A binder for this site on a Eubacteriales response regulator faces a mixed surface, where helices, strands and loops place greasy side chains beside acids and amides. The chemical problem is to cover the nonpolar parts without paying too much for stripping water from the polar ones.

Target sequence: MWNVIICDGDEPEREQLMGFVRQYFEEKKKDAQIAGCMDWPELEGMVKQSLPDVVIVAQNSVDGLNTITSARLLSRKIIWFSDLDFGVQAYRLCVPYFSTKPVTYQKMEQALTRFFEVSPWLGKT

Starting binder, a nanobody (VHH): QLQLVESGGGLVQAGGSMRLSCAASRNVINYYVGWHRQAPGKQRELVAKILGSYTRYADSVKGRFTISRDNTKNTVYLQMNSLKVEDTAVYYCAASGIYNERTYWGQGTQVTVSS

Backbone model:
């Protein structure tokens, strides 16, 4: 069972991202639970109750940057999408995946696959 | 199965105070627990919710209502101060897990604010 939390203040976009994540795990034939939240205080509350397998931060502008800075203290498995090019900040903060919006299914698939590809028996691929 | 029972509703004059209680049949520490209200002819709306120490309020009640919890009694409270006639509604306690697989609802308690 995979647990995924998506933090995005824009409800229509958050629902779209939840749909992409659901599609990804359905195609991989894996079970997943997906939750959404609006901001860092809510995300912090969720993560402190139960650590997810991956956190996706898709808040815009400095809100996203502030959330990433704080969330890194709780989890290393972070995907970051932003309306601004925070590539340098993502590198300096050791964020495993960063990309700019718009978020397509292909970008979501690429980001999630980063966390699936590490397996002891998959070194032959 | 989670059961929720509201109490504390009734009639109060505008400007008054009232405290609602929501007793859960088991531990809800890992749940969002909150209050929704529905006035006649209106859609049910979120009033306040709590998860751990995180709280959120509807703009219309911010500064007047306070949500709190007592995990030793599996109970969530809504303290309502400076009540207005427009706060008149049936108030429902609701609980859902972080991943929103299912929402559990209480039966509701009537709050009536008279001028």
């Amino acid at each position: 069972m995979w647990n995924v939390i998506i933090c995005d203040g824009d409800e229509p976009e958050r629902e779209q991202l939840m749909g992409f994540v659901r599609q990804y795990f359905e195609e991989k034939k894996k079970d997943a639970q997906i939750a959404g939240c609006m901001d860092w205080p809510e995300l912090e509350g969720m993560v402190k109750q139960s650590l997810p397998d991956v956190v996706i931060v898709a808040q815009n502008s400095v809100d996203g940057l502030n959330t990433i800075t704080s969330a890194r203290l709780l989890s290393r498995k972070i995907i970051w999408f932003s309306d601004l090019d925070f590539g340098v900040q993502a590198y300096r903060l050791c964020v495993p995946y960063f990309s700019t919006k718009p978020v397509t299914y292909q970008k979501m698939e690429q980001a999630l696959t980063r966390f699936f590809e590490v397996s002891p028996w998959l070194g032959k691929t | 199965q989670l059961q929720l029972v509201e109490s504390g509703g009734g009639l109060v004059q505008a400007g008054g105070s009232m405290r609602l209680s929501c007793a859960a049949s088991r531990n809800v520490i890992n749940y969002y627990v909150g209050w929704h209200r529905q006035a006649p002819g209106k859609q049910r709306e979120l009033v306040a919710k709590i998860l751990g120490s995180y709280t959120r309020y509807a703009d219309s009640v911010k500064g007047r209502f306070t949500i709190s919890r007592d995990n030793t009694k599996n109970t969530v409270y809504l303290q309502m101060n400076s009540l207005k006639v427009e706060d008149t509604a049936v108030y429902y306690c609701a609980a859902s897990g972080i991943y929103n697989e299912r929402t559990y609802w209480g039966q509701g308690t009537q709050v009536t604010v008279s001028s």

All structures and binding effects here are computed predictions, not experimental findings. Numbering is sequential along each chain and follows no antibody scheme. Each candidate is made from, and compared with, the best design so far, called the parent sequence.

## Candidate 1: I98L

The binder's Ile98, in CDR3, rests against target Met46 and Gln49. Is the I98L variant predicted to bind at least as well as the parent sequence?

Result: Yes, it surpasses it and becomes the new parent. Leu98 keeps Met46 but gives up Gln49, and binder Tyr32 loses its contact with Met46. These losses do not explain the gain.

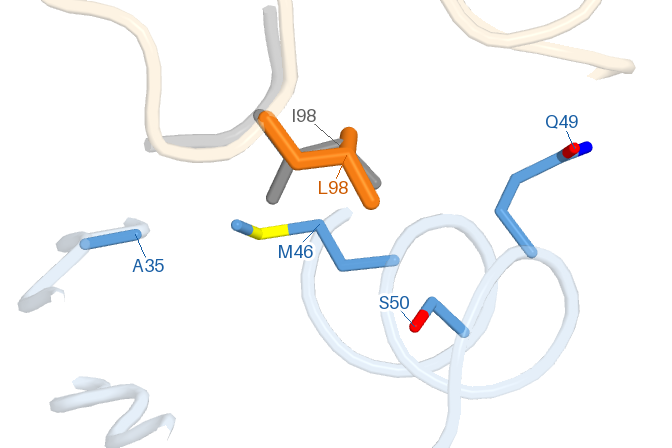
I98L, with the old side chain in gray, the new one in orange, and target Ala35, Met46, Gln49 and Ser50 in blue. These views use one predicted model apiece and draw its polar contacts as dashes; a bond that most other predictions lack is treated as absent in the text.

## Candidate 2: Y32W and G52A

In CDR1, Tyr32 lies against target Glu42 and hydrogen-bonds to it, while Gly52 in CDR2 grazes target Gln49. How does Y32W with G52A compare with the parent in predicted affinity?

Result: It falls short. Trp32 touches Glu42 and Met46 without the hydrogen bond, and Ala52 still grazes Gln49. Binder Tyr54 shifts from target Pro41 and Glu42 to Glu44 and Gly45, and binder Arg56 gains a salt bridge to target Asp39. Added bulk may displace CDR2, but neither change can be blamed alone.

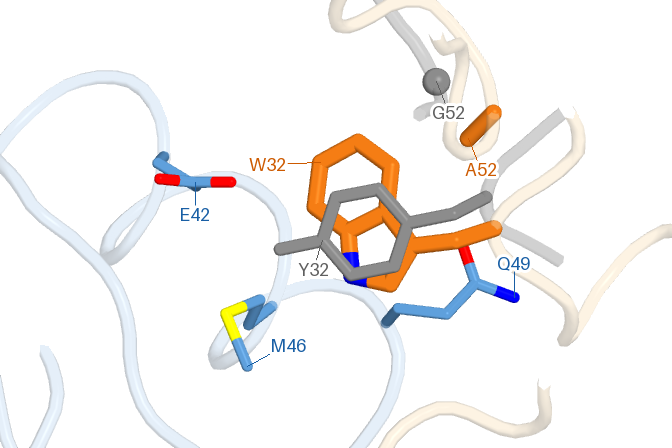
Y32W and G52A beside target Glu42, Met46 and Gln49.

## Candidate 3: Y32F and L98I

Y32F removes the hydroxyl from the binder tyrosine that hydrogen-bonds to target Glu42, and L98I restores isoleucine against target Met46. Where does this pair rank in modelled binding?

Result: Above the parent, and both changes carry forward. Phe32 lies against Glu42 and Met46, and Ile98 keeps Met46. Only Y32F separates this candidate from the start, so it accounts for the gain over that design. The plain ring probably fits more closely against the methionine.

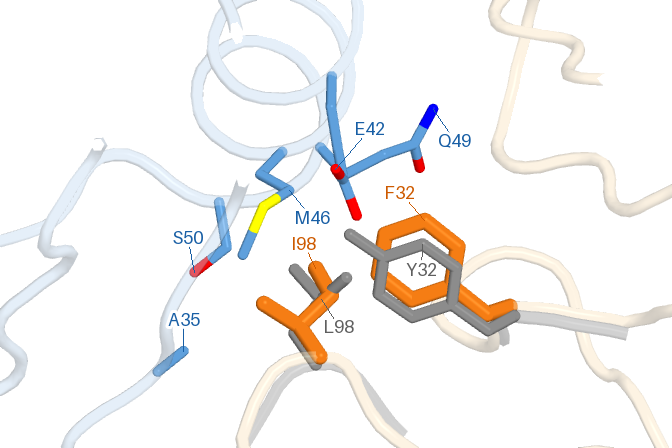
Y32F and L98I with target Ala35, Glu42, Met46, Gln49 and Ser50.

## Candidate 4: E101Q

Glu101 in CDR3 only brushes target Gln33. Does E101Q, which removes its charge, deserve priority?

Result: Not particularly; predicted binding is about the same, and the parent stays. Gln101 brushes target Ile34 instead, suggesting a peripheral position where the charge matters little.

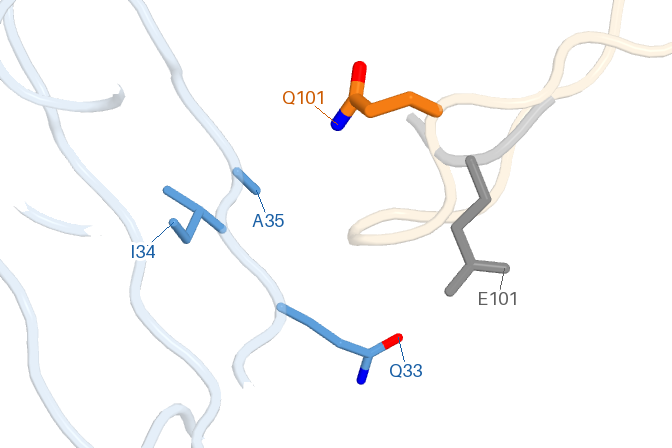
E101Q near target Gln33, Ile34 and Ala35.

## Candidate 5: Y99M

Tyr99 in CDR3 lies across the target's strands, touching Asn3, Ile5, Gln33, Ile34 and Ala35. Hypothetically, would Y99M leave the binder with a weaker hold on the target or a stronger one?

Result: A far weaker one, by prediction, and the change is dropped. The binder can no longer be placed reliably on the target. A thin, flexible methionine probably cannot cover the strands as a broad ring does.

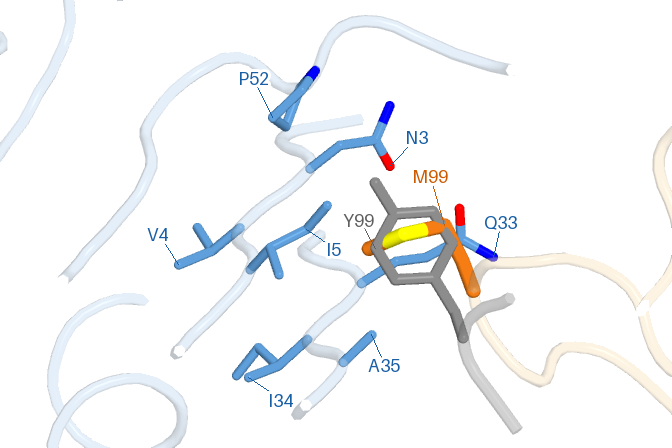
Y99M with target Asn3, Ile5, Gln33, Ile34 and Ala35.

## Candidate 6: I98R

Binder Ile98 sits against target Met46. What does I98R do to affinity?

Result: It sharply lowers predicted affinity, and no dependable binding arrangement emerges. Isoleucine and leucine both serve here, so the likely trouble is a long, charged side chain at a nonpolar contact. Ile98 stays.

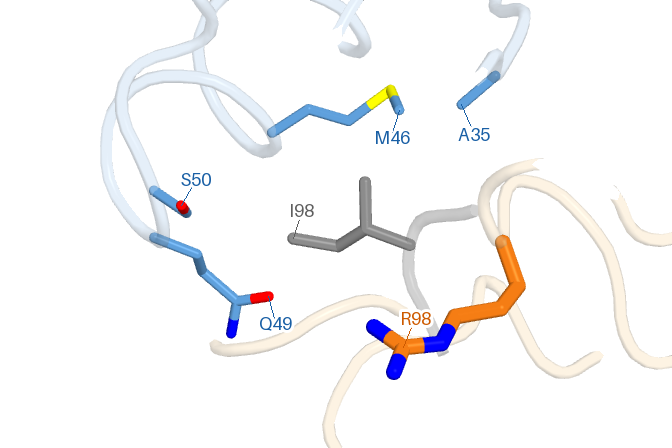
I98R beside target Ala35, Met46, Gln49 and Ser50.

## Candidate 7: R56Y

Arg56 in CDR2 leans on Met38 in a target loop. Does R56Y at least equal the parent sequence?

Result: Yes, it roughly matches it in computed binding, though it is not adopted. Tyr56 makes no lasting contact with the target, which suggests that touching Met38 contributes little.

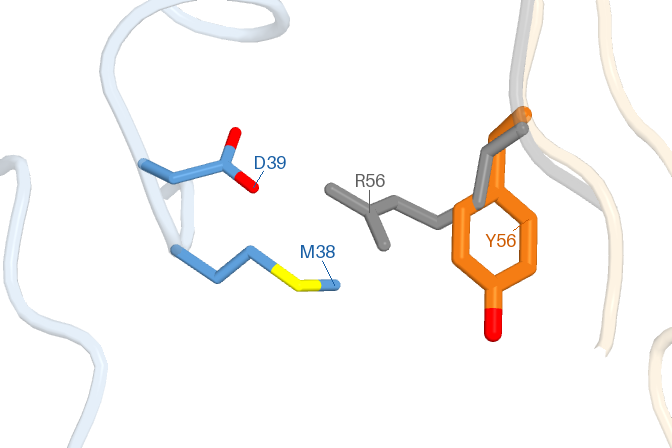
R56Y near target Met38 and Asp39.

## Candidate 8: Y54D

Tyr54 in CDR2 covers Pro41 and Glu42 on a target helix. How does Y54D compare with the parent in expected affinity?

Result: It falls far short and is set aside, its position on the target uncertain. Aspartate removes the ring from the proline and brings a negative charge near Glu42, and both effects probably hurt.

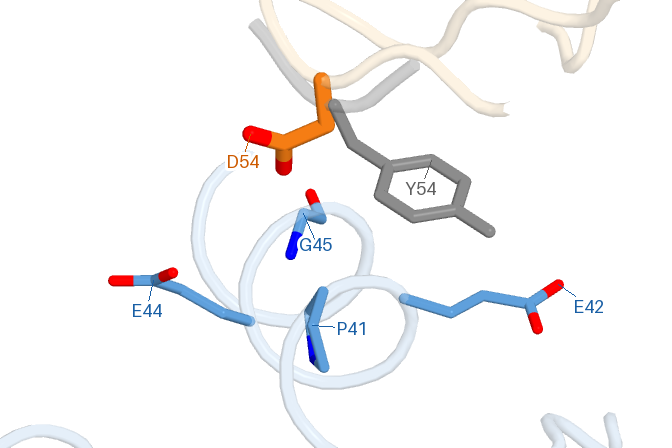
Y54D laid onto the parent's pose, with target Pro41, Glu42, Glu44 and Gly45.

## Candidate 9: N30H and Y99A

Asn30 in CDR1 lightly touches target Gln49, while binder Tyr99 spans the target's strands. How does N30H with Y99A rank in predicted binding?

Result: Far below the parent, with no trustworthy model of the complex, so neither change is kept. Given Y99M, losing the ring is a plausible cause, but its effect cannot be separated from that of N30H.

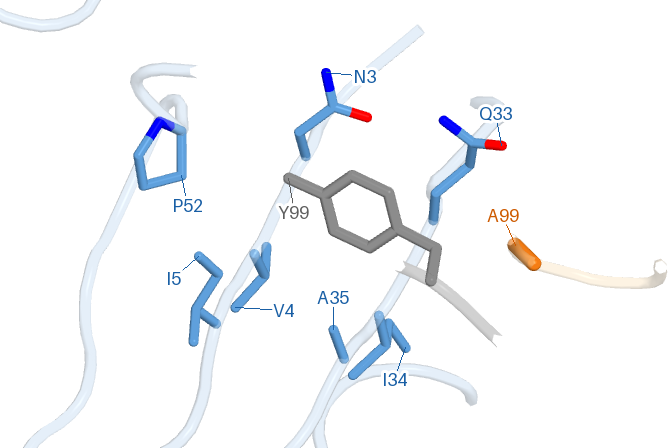
Y99A laid onto the parent's pose, with target Asn3, Ile5, Gln33, Ile34 and Ala35.

## Candidate 10: L51R

Leu51 in CDR2 nestles against target Met46 and Gln49. Should L51R be high on the list of binders to make?

Result: No; predicted binding falls steeply, and the binder finds no clear placement. As at position 98, arginine probably forces charge and extra length into a nonpolar contact with Met46. Leu51 stays.

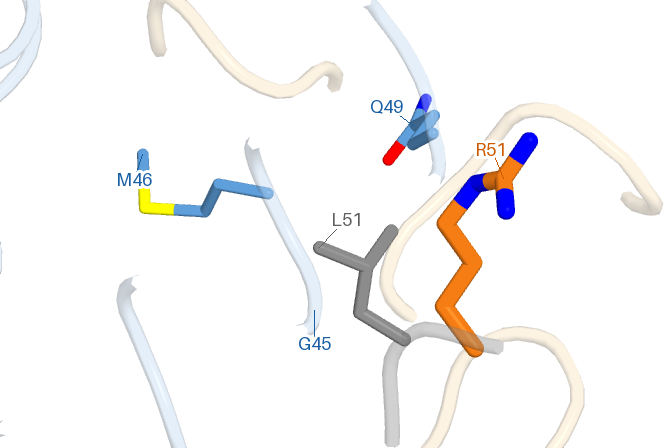
L51R beside target Gly45, Met46 and Gln49.

## Candidate 11: Y54F

Y54F takes the hydroxyl off binder Tyr54, which covers target Pro41 and Glu42. Would this candidate be worse at binding the target or better?

Result: Better, as modelled, and this becomes the parent sequence. Phe54 keeps both contacts, and binder Arg56 gains a salt bridge to Glu42. The ring seems to be the useful part, and removing the hydroxyl may ease its burial or let the arginine approach.

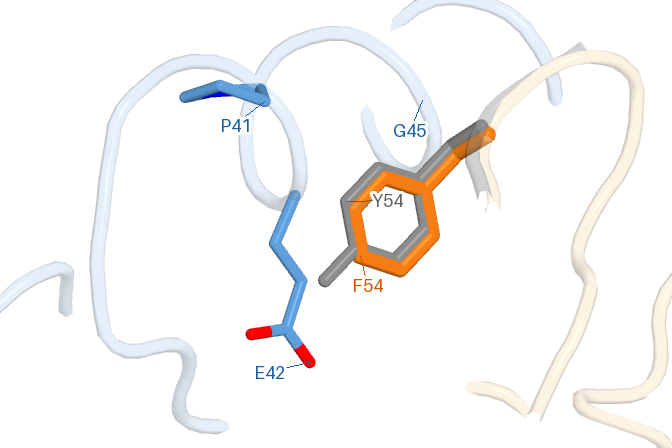
Y54F with target Pro41, Glu42 and Gly45.

## Candidate 12: I29N

Ile29 in CDR1 makes a backbone hydrogen bond with target Gln49. What does I29N do to affinity?

Result: Nothing meaningful; predicted affinity holds steady, and the parent stays. Asn29 only skims Gln49, so neither the isoleucine nor that bond appears essential.

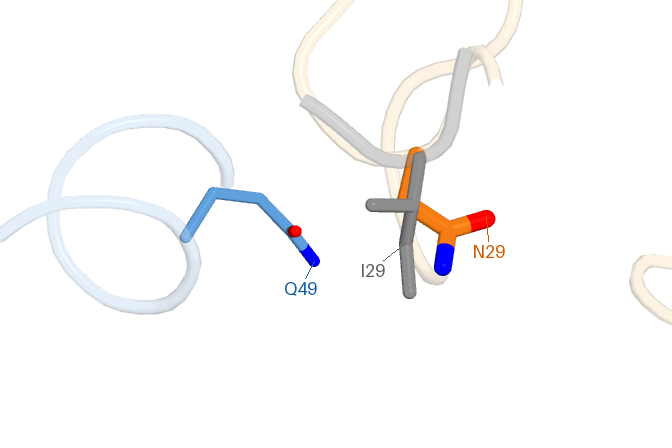
I29N near target Gln49.

## Candidate 13: K49A

Lys49 in CDR2 forms a salt bridge with target Glu42. Does K49A clear the bar set by the parent?

Result: No, its predicted binding falls far short, and the change is dropped. The complex cannot be modelled with confidence. Alanine probably leaves Glu42 partly covered by the binder's rings but deprived of a close countercharge.

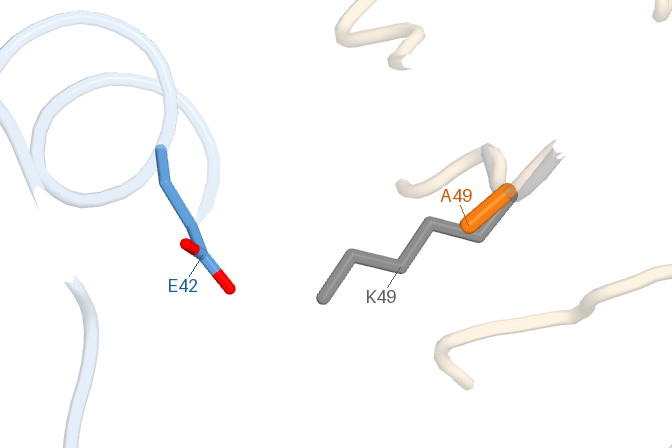
K49A laid onto the parent's pose, with target Glu42.

## Candidate 14: F32L and F54Y

Binder Phe32 touches target Glu42 and Met46, and binder Phe54 touches Pro41 and Glu42. How does F32L with F54Y compare in computed affinity?

Result: It trails the parent by a wide margin and is discarded. Leu32 has no stable contact, Tyr54 keeps its partners, and binder Arg56 loses its salt bridge to Glu42. F54Y undoes an earlier gain and leucine probably leaves a gap, though each one's share is unknown.

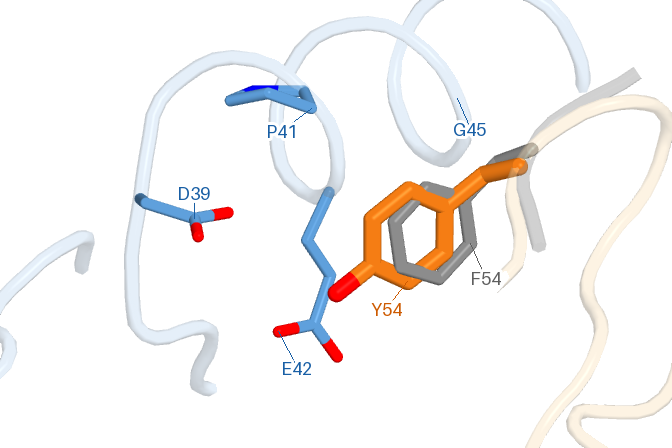
F54Y with target Asp39, Pro41, Glu42 and Gly45.

## Candidate 15: F32V

F32V puts a small, branched side chain where binder Phe32 meets target Glu42 and Met46. Where does it rank in predicted binding?

Result: Below the parent, so Phe32 stays. Val32 makes no persistent contact, although binder Ile98 picks up target Gln49. Valine is probably too short to reach the helix.

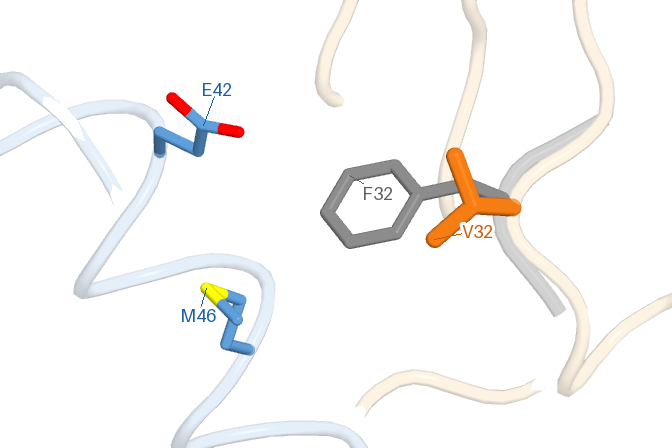
F32V beside target Glu42 and Met46.

## Candidate 16: Y99M

Binder Tyr99 still covers target Asn3, Ile5, Gln33, Ile34 and Ala35. With Phe54 now in the parent sequence, does Y99M merit priority?

Result: No; expected binding again drops heavily, and Tyr99 stays. Met99 holds only Asn3, while binder Ile98 gains target Gln49. The shrunken contact supports the idea that the strands need a broad side chain.

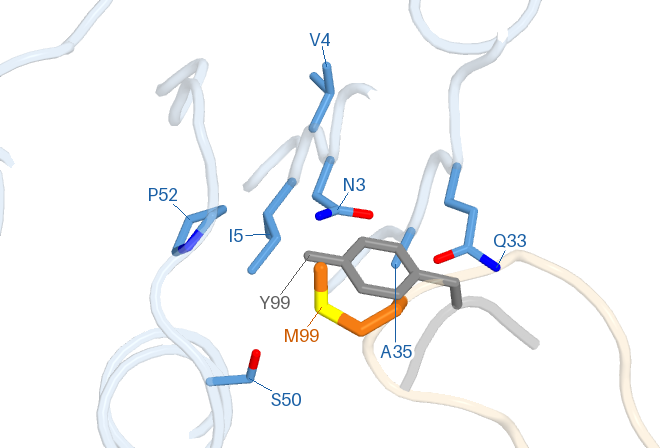
Y99M with target Asn3, Val4, Ile5, Gln33 and Ala35.

## Candidate 17: I29F

I29F puts a ring in place of binder Ile29, which makes a backbone hydrogen bond with target Gln49. Would the change loosen the binder's grip on the target or tighten it?

Result: Neither, by prediction, and the parent stays. Phe29 rests against Gln49 in place of the hydrogen bond. With isoleucine, asparagine and phenylalanine faring alike, this position appears tolerant.

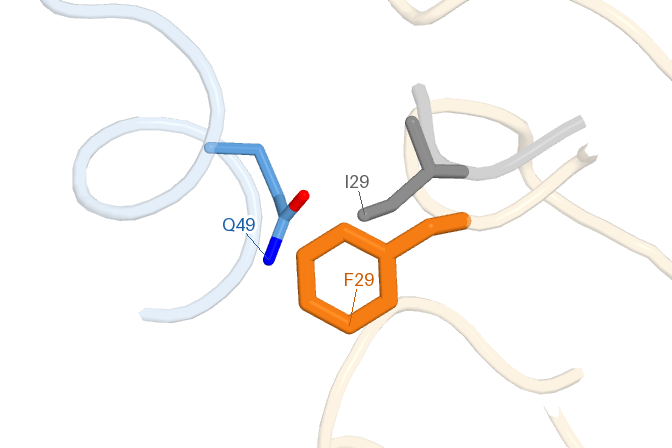
I29F near target Gln49.

## The design and its interface

Candidate 11 is the best overall. It differs from the start by Y32F and Y54F and is predicted to bind far better, with a confidently modelled interface.

Final sequence: QLQLVESGGGLVQAGGSMRLSCAASRNVINYFVGWHRQAPGKQRELVAKILGSFTRYADSVKGRFTISRDNTKNTVYLQMNSLKVEDTAVYYCAASGIYNERTYWGQGTQVTVSS

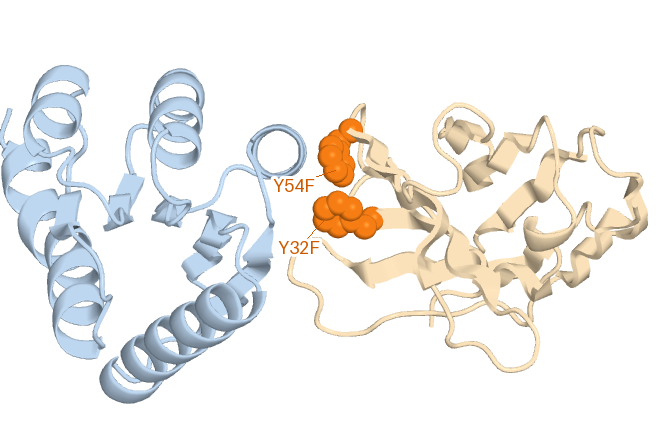
The whole final complex, with the target pale blue, the binder pale orange, and the changed side chains Phe32 and Phe54 as orange spheres.

The predictions favor a binder that covers the target's helix and strands with rings and gives target Glu42 a positive partner. On the helix, phenylalanine is the best residue tried at binder positions 32 and 54, and Lys49 supplies the countercharge. On the strands, Tyr99 provides breadth that methionine cannot. Around target Met46, aliphatic side chains are favored: leucine at binder position 51 and isoleucine or leucine at 98. Leu98 ranks higher alongside Tyr32 but is untested with Phe32.

Binder positions 29 and 101 look more forgiving. So does 56, although it is varied only before Arg56 forms its final salt bridges to target Asp39 and Glu42. Binder Asn30 ends with a hydrogen bond to target Gln49, whose worth no candidate isolates.

The predictions argue against arginine beside target Met46, an acid at binder position 54, removing Lys49, and trading the rings at 32 or 99 for smaller side chains.